Designing a minibinder against a putative NADH-flavin reductase

The target is a putative NADH-flavin reductase from Actinomycetes. The chosen site poses a mixed chemical problem. A greasy patch, with F129 and F130 at its center and W121, I122, L126 and L128 around it, sits among positively charged arginines: R32, R76, R117 and R158. Beside it runs a glycine-containing loop, G71 to T74, that offers little side chain to grip. A binder therefore has to cover nonpolar surface and answer positive charge at once. Both the structures and the binding effects described here are computed, not measured.

Target: MRIVVIGATGTTGRAVVAEARRRGDRVTAAARSAPGRPWPEGVEAQALDICDPRSVDGVLRDADAVVVTVGIGTARQPTQVYSLGIRNVLSAMQADTALRLAVISAVPAAPPEALSRGQRWIGRGLGLFFGATYTDMRRMEATLSSSPLRWTCLRPPRLVDRPARGEYRITAAPSGSTITHTDLACALLDVLDDAGSDGRFLFVAN

The starting binder has 78 residues: an acidic N-terminal loop followed by two helices. In helix 1, L22, L23 and F26 cover the target's F129, while D19 forms a salt bridge with R76. In helix 2, M59 rests on W121, A62 and E65 on I122, L66 and F70 on the L126 region, and I73 on F130. D55 and E72 pair with R117 and R158. The long acidic loop makes few contacts.

Starting binder: DDEDEEDDEEEEEEDREEDAKLLKAFIKALDKAIEKLRKKLKRAKDDGDDDEVDDLREMLKALLELREIFLEIYKQMF

Predicted structure:
């Protein structure tokens, strides 16, 4: 497959690029600073701003799939990176409706009825500090749910900087409290080959 | 969480200091809530209310996890 990774310079994005190459996929690493960074052999780097629709439109030509790992880290300021970014990606995908999309949300962005009582409490607490992020992720989720395109949205719990565990679950309901960046990258790539994940919000954890 | 290095010009020191102060206040509030829950849990155990004990244990576990998350974020600011 030819896979475009948008947000490739971030921690999860780098893990997706590395794992896709290990699987033998052709990779375009797309991010604002991607050309200024070293990449494994066989990775094409392309400067890309997900908030600029012309930037996104050009990169998906002749792609088989796109993985979006863009985020704002621990920033707390109001943002539209998630919602505007995904609108631009979905718009670009209109040119080839066979394209597959895997994108990252978060457990706290899920509807409360999908969460355990403990997860709702943790989500409320995180929302007091990171509310702008989850607000925009919910806008992104709303945009996805109204799209007929081939998307899958993963809702990870806390991302941890630890070695890959090699075991993770992709489930309809939350199943754990952490996931490593590398295991999340594997899960993002797995759903690209699973037609049963089309149009679904799924949880993922170690 | 995902990190976008193109946008990661180092956060301005004033914004980071304000975020650290707010996060420290949240951790203090969590400590107070956790202490209140521990007292309620002790009373529920003394009263033999097994359903309340289970509920309070679940809540306490969630608040302790949240506290640990905030502590890790706070440490990353320095």
């Amino acid at each position: 497959m030819r896979i475009v990774v948008i947000g490739a310079t971030g921690t999860t994005g780098r893990a997706v690029v590395a794992e896709a190459r290990r699987r033998g996929d052709r990779v375009t690493a797309a991010a604002r600073s991607a050309p200024g960074r070293p990449w494994p052999e066989g990775v094409e780097a392309q400067a890309l701003d997900i908030c600029d629709p012309r930037s996104v439109d050009g990169v998906l030509r002749d792609a088989d799939a796109v993985v979006v790992t863009v985020g704002i880290g621990t920033a707390r300021q109001p943002t539209q990176v998630y919602s505007l970014g995904i609108r631009n990606v979905l718009s670009a995908m209109q040119a080839d409706t066979a394209l597959r999309l895997a994108v990252i949300s978060a457990v706290p962005a899920a509807p409360p009825e999908a969460l355990s009582r403990g997860q709702r409490w943790i989500g409320r607490g995180l929302g007091l500090f990171f509310g702008a992020t989850y607000t925009d992720m919910r806008r992104m989720e709303a945009t996805l749910s109204s799209s007929p395109l081939r998307w899958t949205c993963l809702r990870p719990p806390r991302l941890v900087d630890r070695p890959a565990r090699g075991e993770y679950r992709i489930t309809a309901a939350p199943s754990g409290s952490t996931i490593t960046h590398t295991d999340l990258a594997c899960a993002l790539l797995d759903v690209l080959d699973d037609a049963g994940s089309d149009g679904r919000f799924l949880f993922v954890a170690n | 969480d995902d990190e976008d290095e193109e946008d990661d010009e180092e956060e301005e020191e004033e914004d980071r200091e304000e975020d650290a102060k707010l996060l420290k206040a949240f951790i203090k509030a969590l400590d107070k809530a956790i202490e209140k829950l521990r007292k309620k849990l002790k009373r529920a155990k003394d009263d033999g209310d097994d359903d309340e004990v289970d509920d309070l244990r679940e809540m306490l576990k969630a608040l302790l996890e949240l506290r640990e998350i905030f502590l890790e974020i706070y440490k990353q600011m320095f």

1. The first variant carries D2→R/A62→Y. The pair is predicted to be harmful, and the starting design remains the current lead. D2, in the loop, only grazes the target's G71, I72 and G73, and R2 finds no lasting partner. In helix 2, Y62 still covers G118 and I122 as A62 did, but the binder shifts, M59 lets go of W121, and M77 settles on F129. Tyrosine is much bulkier than alanine, so crowding may contribute, though the two mutations are not separated.

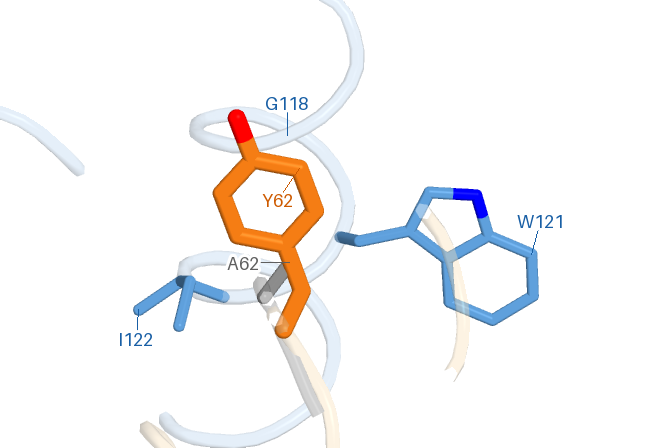
Close-up of A62→Y, with the old side chain in gray, the new one in orange and the target's G118, W121 and I122 in blue. Only one of the repeated predictions is pictured each time, with dashes for its possible hydrogen bonds; the text goes by what most predictions agree on, which may be fewer bonds.

2. Next come E3→L/I69→P/I73→T. Predicted binding is greatly reduced, so none of the three is kept. In the lead, E3 in the loop hydrogen-bonds to the target's T11, while I69 and I73 in helix 2 cover R158 and F130. The model cannot place this variant reliably, so its new contacts cannot be read. Proline tends to break helices, which makes P69 a likely contributor, but the blame cannot be divided among the three.

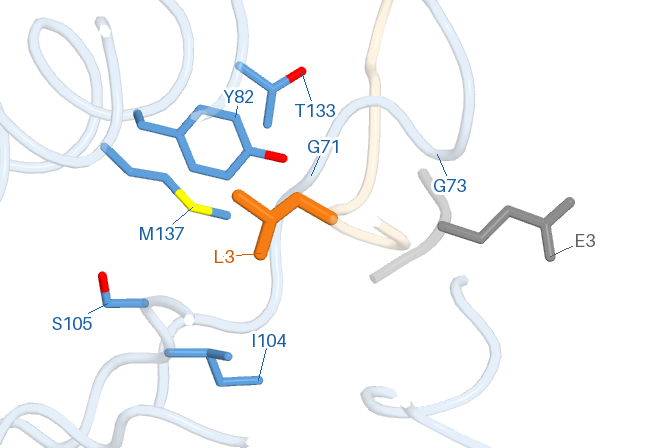
Close-up of E3→L, laid onto the earlier design's pose, with the target's G71, G73, Y82, I104, S105, T133 and M137.

3. This variant combines E6→S/E9→Y/M59→Y. It is predicted to bind more tightly, and all three mutations carry forward into a new current lead. In the loop, E9 has no stable contact, whereas Y9 covers the target's R32, V70 and V81 and hydrogen-bonds to D49 and to the backbone of I50. S6 makes only slight contact with G71 and G73, in place of E6's slight contact with S33. Y59, in helix 2, stays on W121. As the pose shifts, D8 gains hydrogen bonds to R32 and S33, E11 reaches A75, and E72 loses its salt bridge with R158. Tyrosine offers both an aromatic ring and a polar hydroxyl, which probably suits this mixed pocket, although the gain belongs to the set.

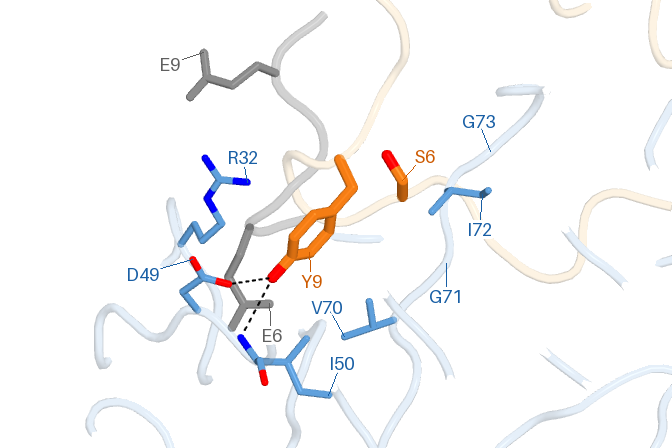
Close-up of E9→Y and E6→S, with the old binder laid onto the new pose and the target's R32, D49, I50, V70, G71, I72 and G73.

4. E3→S/E11→I/M77→L are tried together on the new lead. Predicted binding is essentially unchanged, and the lead stays as it is. S3 gives up a faint touch on the target's L159. E11, also in the loop, had rested on A75 and hydrogen-bonded to the backbone of R76; I11 does neither with any constancy. In helix 2, L77 swaps M77's contact with F129 for a slight one with T74. Meanwhile D19 reaches F129 and I73 reaches T74, so gains and losses may simply offset each other.

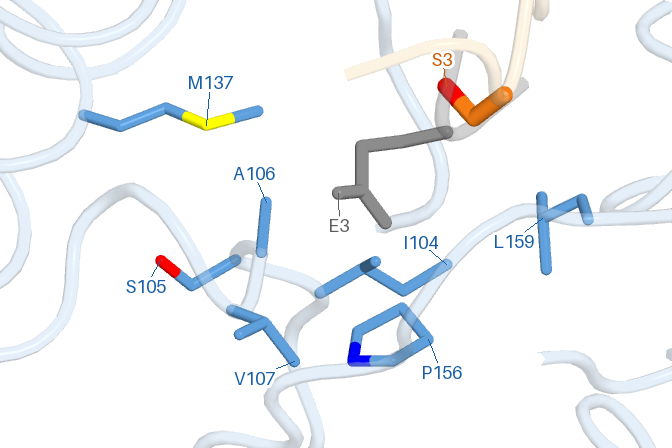
Close-up of E3→S, with the target's I104, S105, A106, V107, M137, P156 and L159.

5. The mutations here are L22→E/L23→P in helix 1 and E58→L in helix 2. Together they are predicted to be strongly harmful, and the lead is kept. L22 and L23 both cover the target's F129, and E58 both packs against R117 and forms a salt bridge with it. No trustworthy pose emerges for the variant. Placing a charged glutamate where leucine met a phenylalanine is a plausible part of the problem, but three changes at once hide their separate effects.

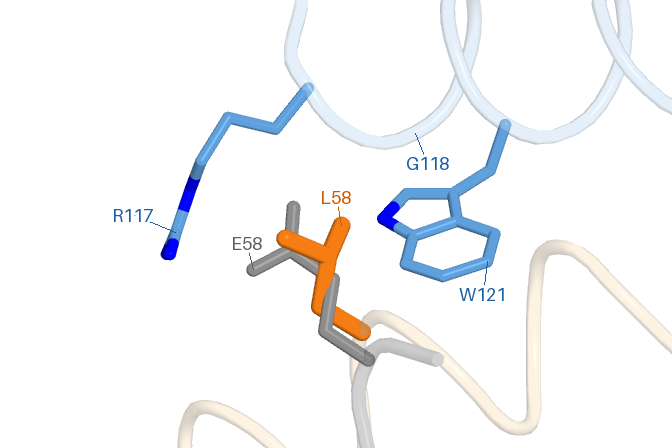
Close-up of E58→L, with the target's R117, G118 and W121.

6. E3→Q/E11→I change two loop positions. The pair is predicted to be harmless, giving no reason to replace the lead. Q3 trades a faint touch on the target's L159 for an equally faint one on T74. I11 keeps E11's packing on A75 but loses the hydrogen bond to the backbone of R76. Isoleucine's side chain cannot form that bond, and the unchanged prediction suggests that the bond matters little here.

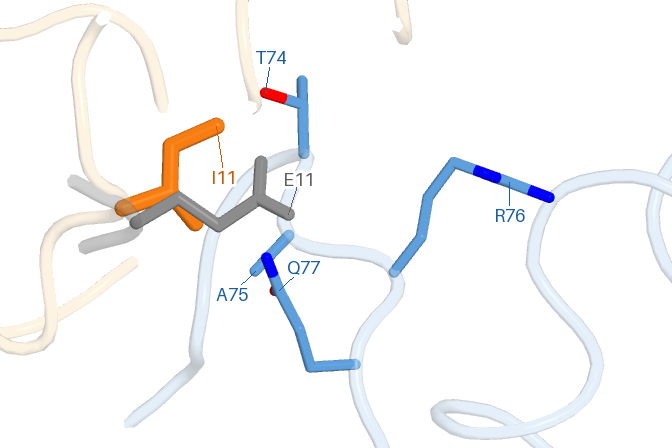
Close-up of E11→I, with the target's T74, A75, R76 and Q77.

7. With Y9→P/E58→D, predicted binding is reduced, and the lead keeps Y9 and E58. P9 loses every contact Y9 had made: the target's R32, V70 and V81, and the hydrogen bonds to D49 and the I50 backbone. The shifted pose also costs D8 its bonds to R32 and S33, and E11 its contact with A75. In helix 2, D58 keeps the salt bridge with R117 but not the packing. Proline has neither tyrosine's ring nor its hydroxyl, which may account for much of the loss, though D58 could share in it.

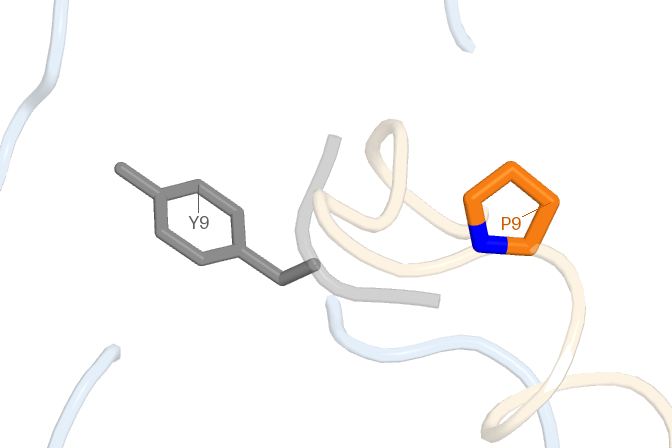
Close-up of Y9→P, with the old binder laid onto the new pose and no target residue close enough to be drawn.

8. E11→S in the loop is paired with D19→A in helix 1. The outcome is predicted to be about level with the lead, which stays in place. S11 retains only light contact with the target's A75 and Q77. A19 gives up D19's packing and salt bridge with R76, and rests on F129 instead. Small, nonpolar alanine can sit beside a phenylalanine, so that new contact may compensate for the lost charge pair.

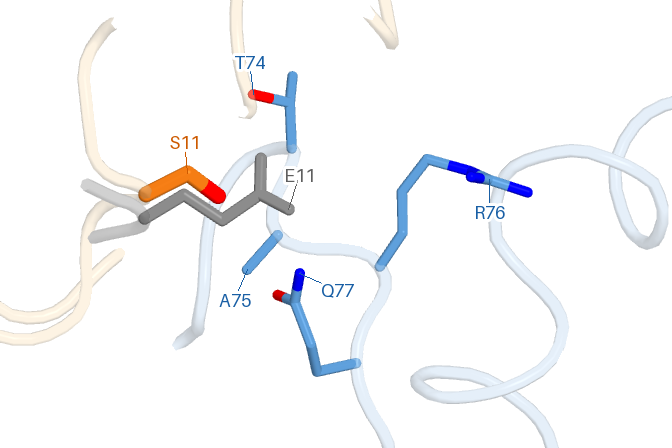
Close-up of E11→S, with the target's T74, A75, R76 and Q77.

9. L23→Q/E58→A alter one residue in each helix. This variant is predicted to bind much more weakly, and neither mutation is adopted. L23 lies against the target's F129; E58 packs on R117 and balances its charge. The model gives no dependable pose from which to read replacement contacts. Alanine has no charge to offer R117 and glutamine is more polar than leucine, so either change could hurt, and the pair does not say which matters more.

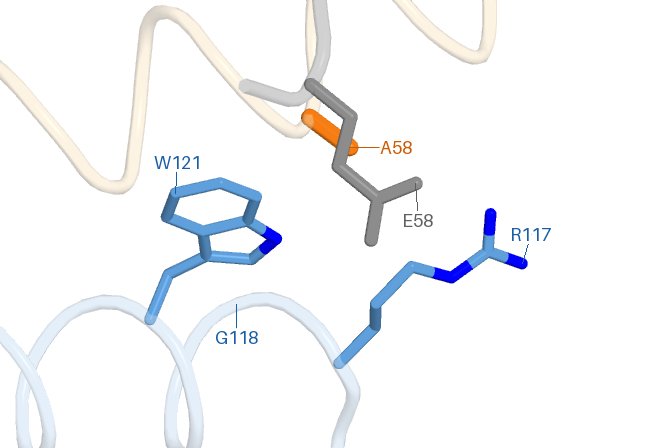
Close-up of E58→A, with the target's R117, G118 and W121.

10. S6→Q/E65→Y/Q76→S touch the loop and two places in helix 2. Predicted binding is unchanged, and the lead stands. Y65 adds a good deal on paper: besides I122, it packs on the target's R158 and S177 and hydrogen-bonds to the backbone of both. D19 also reaches F129, E68 reaches R158 and I69 reaches L126, while E58 stops packing on R117. Q6 still makes only light loop contacts, and position 76 touches nothing before or after. The contacts do not explain why so many additions bring no predicted gain.

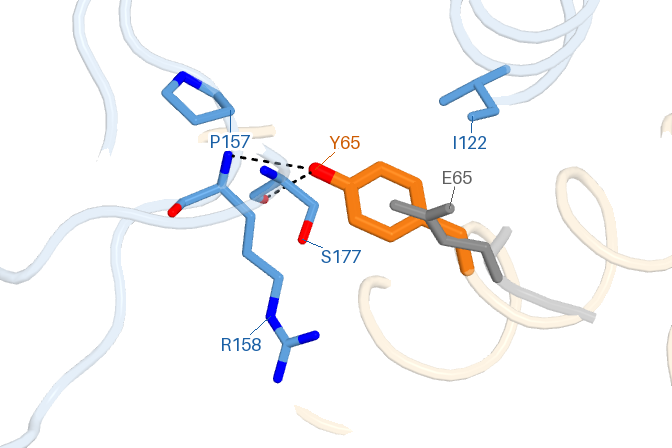
Close-up of E65→Y, with the target's I122, P157, R158 and S177.

11. Y9→D/E58→K revisit two positions seen before. They are predicted to be severely harmful, so the lead holds on to Y9 and E58. Y9 fills the area around the target's R32, V70 and V81, and E58 pairs with R117. The variant's pose is too uncertain to show what D9 and K58 do. Lysine and arginine are both positively charged, so K58 would be expected to repel R117, but the loss of Y9 may weigh just as much.

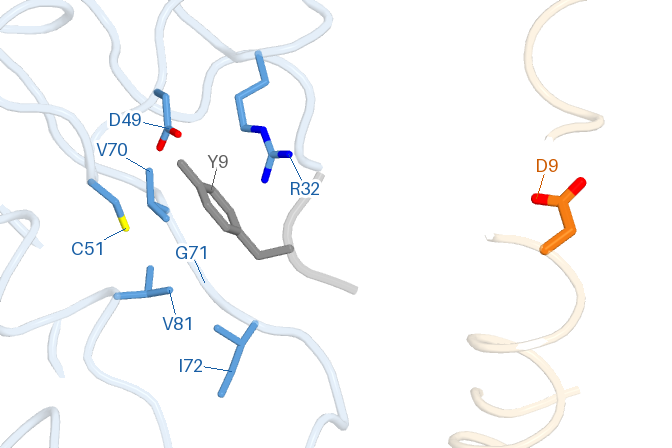
Close-up of Y9→D, laid onto the earlier design's pose, with the target's R32, D49, C51, V70, G71, I72 and V81.

12. D19→N/D31→S both fall in helix 1. The pair is predicted to be helpful, and both mutations enter the current lead. N19 continues to pack on the target's R76 but no longer forms a salt bridge with it. Position 31 has no stable contact before or after. Elsewhere, E11 comes to rest on T74. These contacts do not account for the improvement, and nothing here shows which mutation brings it.

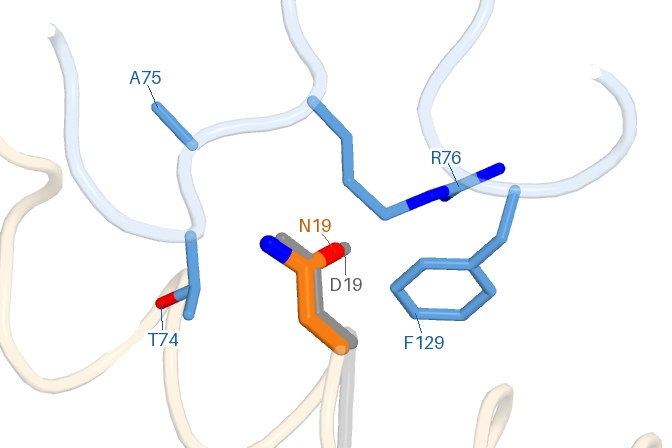
Close-up of D19→N, with the target's T74, A75, R76 and F129.

13. F26→L in helix 1 joins I73→M in helix 2. Predicted binding is improved again, and this variant becomes the current lead. L26 keeps the contact with the target's L128 but drops F129, while M73 holds F130 and adds F129. N19 now hydrogen-bonds to R76 and packs on F129, and A62 touches I122. In exchange, E10 leaves G73, and E11 loses T74 and a hydrogen bond to the backbone of A75. Methionine's long, nonpolar side chain is well suited to aromatic surface, a likely but unisolated source of the gain.

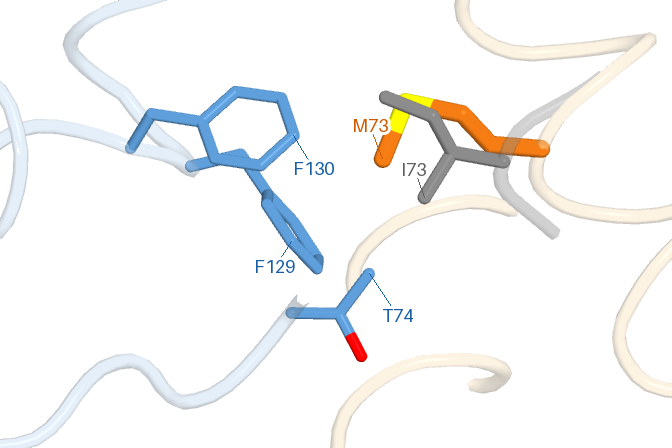
Close-up of I73→M, with the target's T74, F129 and F130.

14. E3→Q/D15→E are a loop change and a helix 1 change. They are predicted to be harmless, and the lead does not move. Q3 gains only glancing contact with the target's I72, G73, Y82 and M137. E15 turns D15's slight touch on Q77 into a hydrogen bond to the backbone of R76. Glutamate is one carbon longer than aspartate, which may help it reach, yet the extra bond brings no predicted advantage.

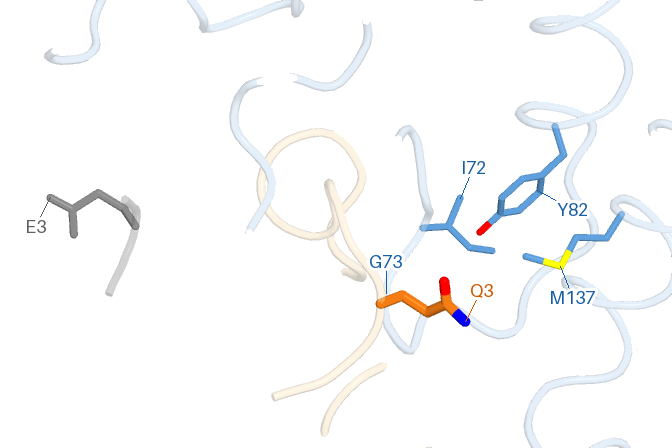
Close-up of E3→Q, with the old binder laid onto the new pose and the target's I72, G73, Y82 and M137.

15. This variant carries E5→D/L23→I/E58→F. It is predicted to bind more weakly, and the lead is retained. D5, in the loop, finds only slight contact with the target's G10 and T11. I23 stays on F129, just as L23 did. F58 packs on R117 and G118 but gives up the salt bridge. F70 gains F129 while A62 loses I122. Phenylalanine cannot balance arginine's charge, so the lost pairing may be the main cost, although the other mutations are not ruled out.

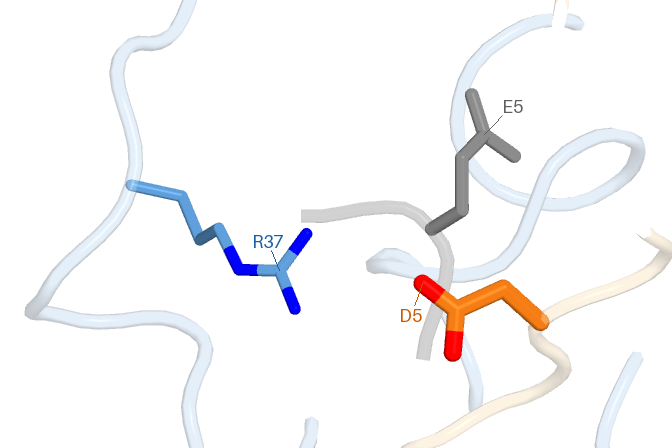
Close-up of E5→D, with the old binder laid onto the new pose and the target's R37.

16. E3→Q/D7→P/E11→I all lie in the loop. Predicted binding is unchanged, and none is carried forward. Q3, like E3, has no lasting contact. P7 exchanges slight touches on the target's V70 and G71 for one on T9, and I11 packs on A75. In helix 2, E58 and A62 also reach W121. Since the loop positions contribute so little beforehand, there may be little to lose by changing them.

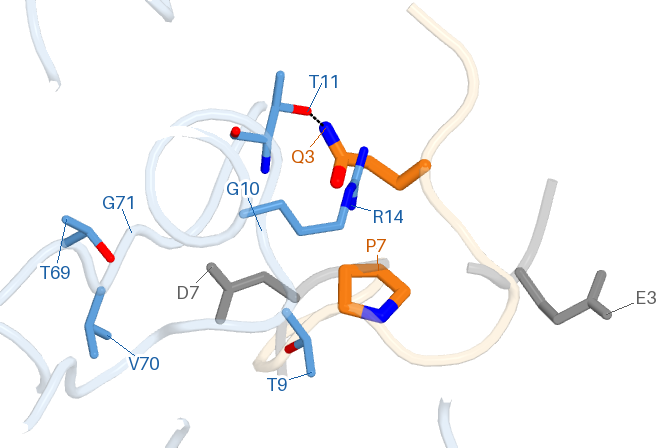
Close-up of D7→P and E3→Q, with the target's T9, G10, T11, R14, T69, V70 and G71.

17. D4→Y in the loop comes with E65→T in helix 2. The result is predicted to be neutral, and the lead remains. D4 touches nothing steadily, while Y4 packs on the target's G73. T65 keeps E65's contact with I122, and the pose shifts somewhat. Glycine has no side chain to meet the new ring, which may be why the added contact counts for little.

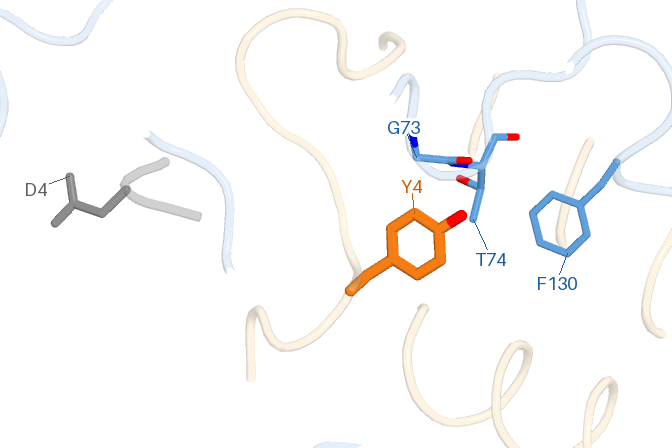
Close-up of D4→Y, with the old binder laid onto the new pose and the target's G73, T74 and F130.

18. D1→S/D7→P again sit in the loop. They are predicted to make no real difference, so the lead is unchanged. Position 1 has no stable contact with either residue, and P7 loses D7's slight touches on the target's V70 and G71. The pose shifts, and E58 and A62 gain contact with W121. Those additions do not translate into tighter predicted binding, and the contacts do not show why.

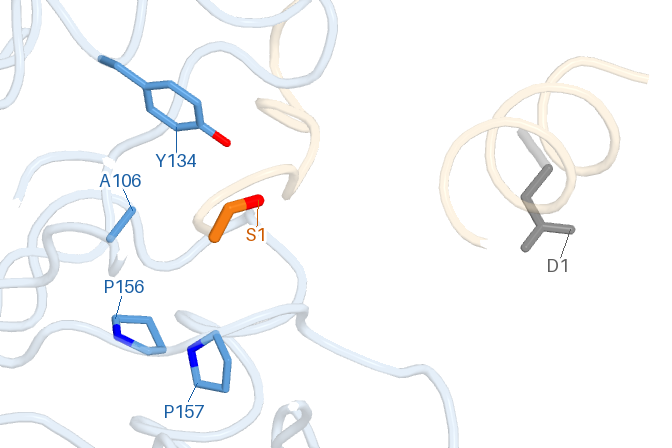
Close-up of D1→S, with the old binder laid onto the new pose and the target's A106, Y134, P156 and P157.

The best design overall is the lead from variant 13. It differs from the starting binder by E6→S/E9→Y/D19→N/D31→S/F26→L/M59→Y/I73→M and is predicted to bind far more tightly.

Final binder: DDEDESDDYEEEEEDREENAKLLKALIKALSKAIEKLRKKLKRAKDDGDDDEVDDLREYLKALLELREIFLEMYKQMF

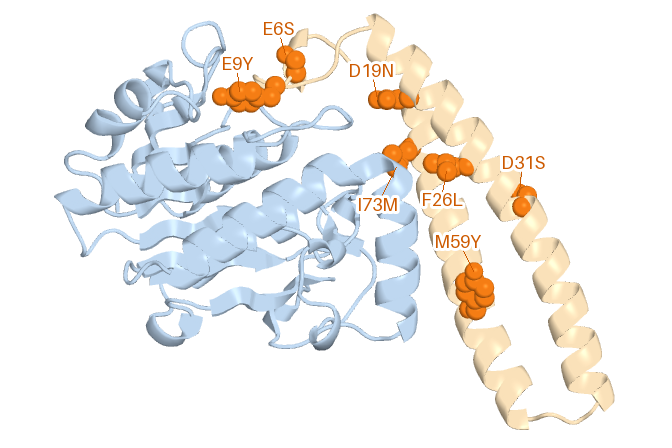
The whole final complex, with the target in pale blue, the binder in pale orange and the side chains that differ from the start as orange spheres.

What this target wants from a binder

The predictions favor nonpolar side chains over the F129 and F130 patch: leucine at 22, 23 and 26, and methionine at 73. Variants with E22, P23 or Q23 fare far worse, though always alongside a change at 58. I23 keeps its contact, but its variant also declines. At 59, an aromatic tyrosine on W121 belongs to a successful set.

They also favor a negative charge facing R117. Every variant that replaces E58 loses predicted binding, even the one with aspartate, but each has other mutations too. D55 makes a second salt bridge there and is never tested. In the loop, Y9 is the side chain to keep, with its ring near R32, V70 and V81 and its hydrogen bonds to D49 and I50; P9 and D9 both appear in weaker variants, again with E58 changed.

Other positions are more forgiving. Serine or glutamine at 3, isoleucine or serine at 11, proline at 7, and tyrosine or threonine at 65 leave the prediction about level. At 19, asparagine belongs to an improved pair and alanine to a neutral one, so a salt bridge with R76 does not look essential.

The things to avoid are proline within the helices, charged or polar residues against F129, and positive charge beside R117. Extra contacts alone are a poor guide: Y65 and Y4 both add them without any predicted gain.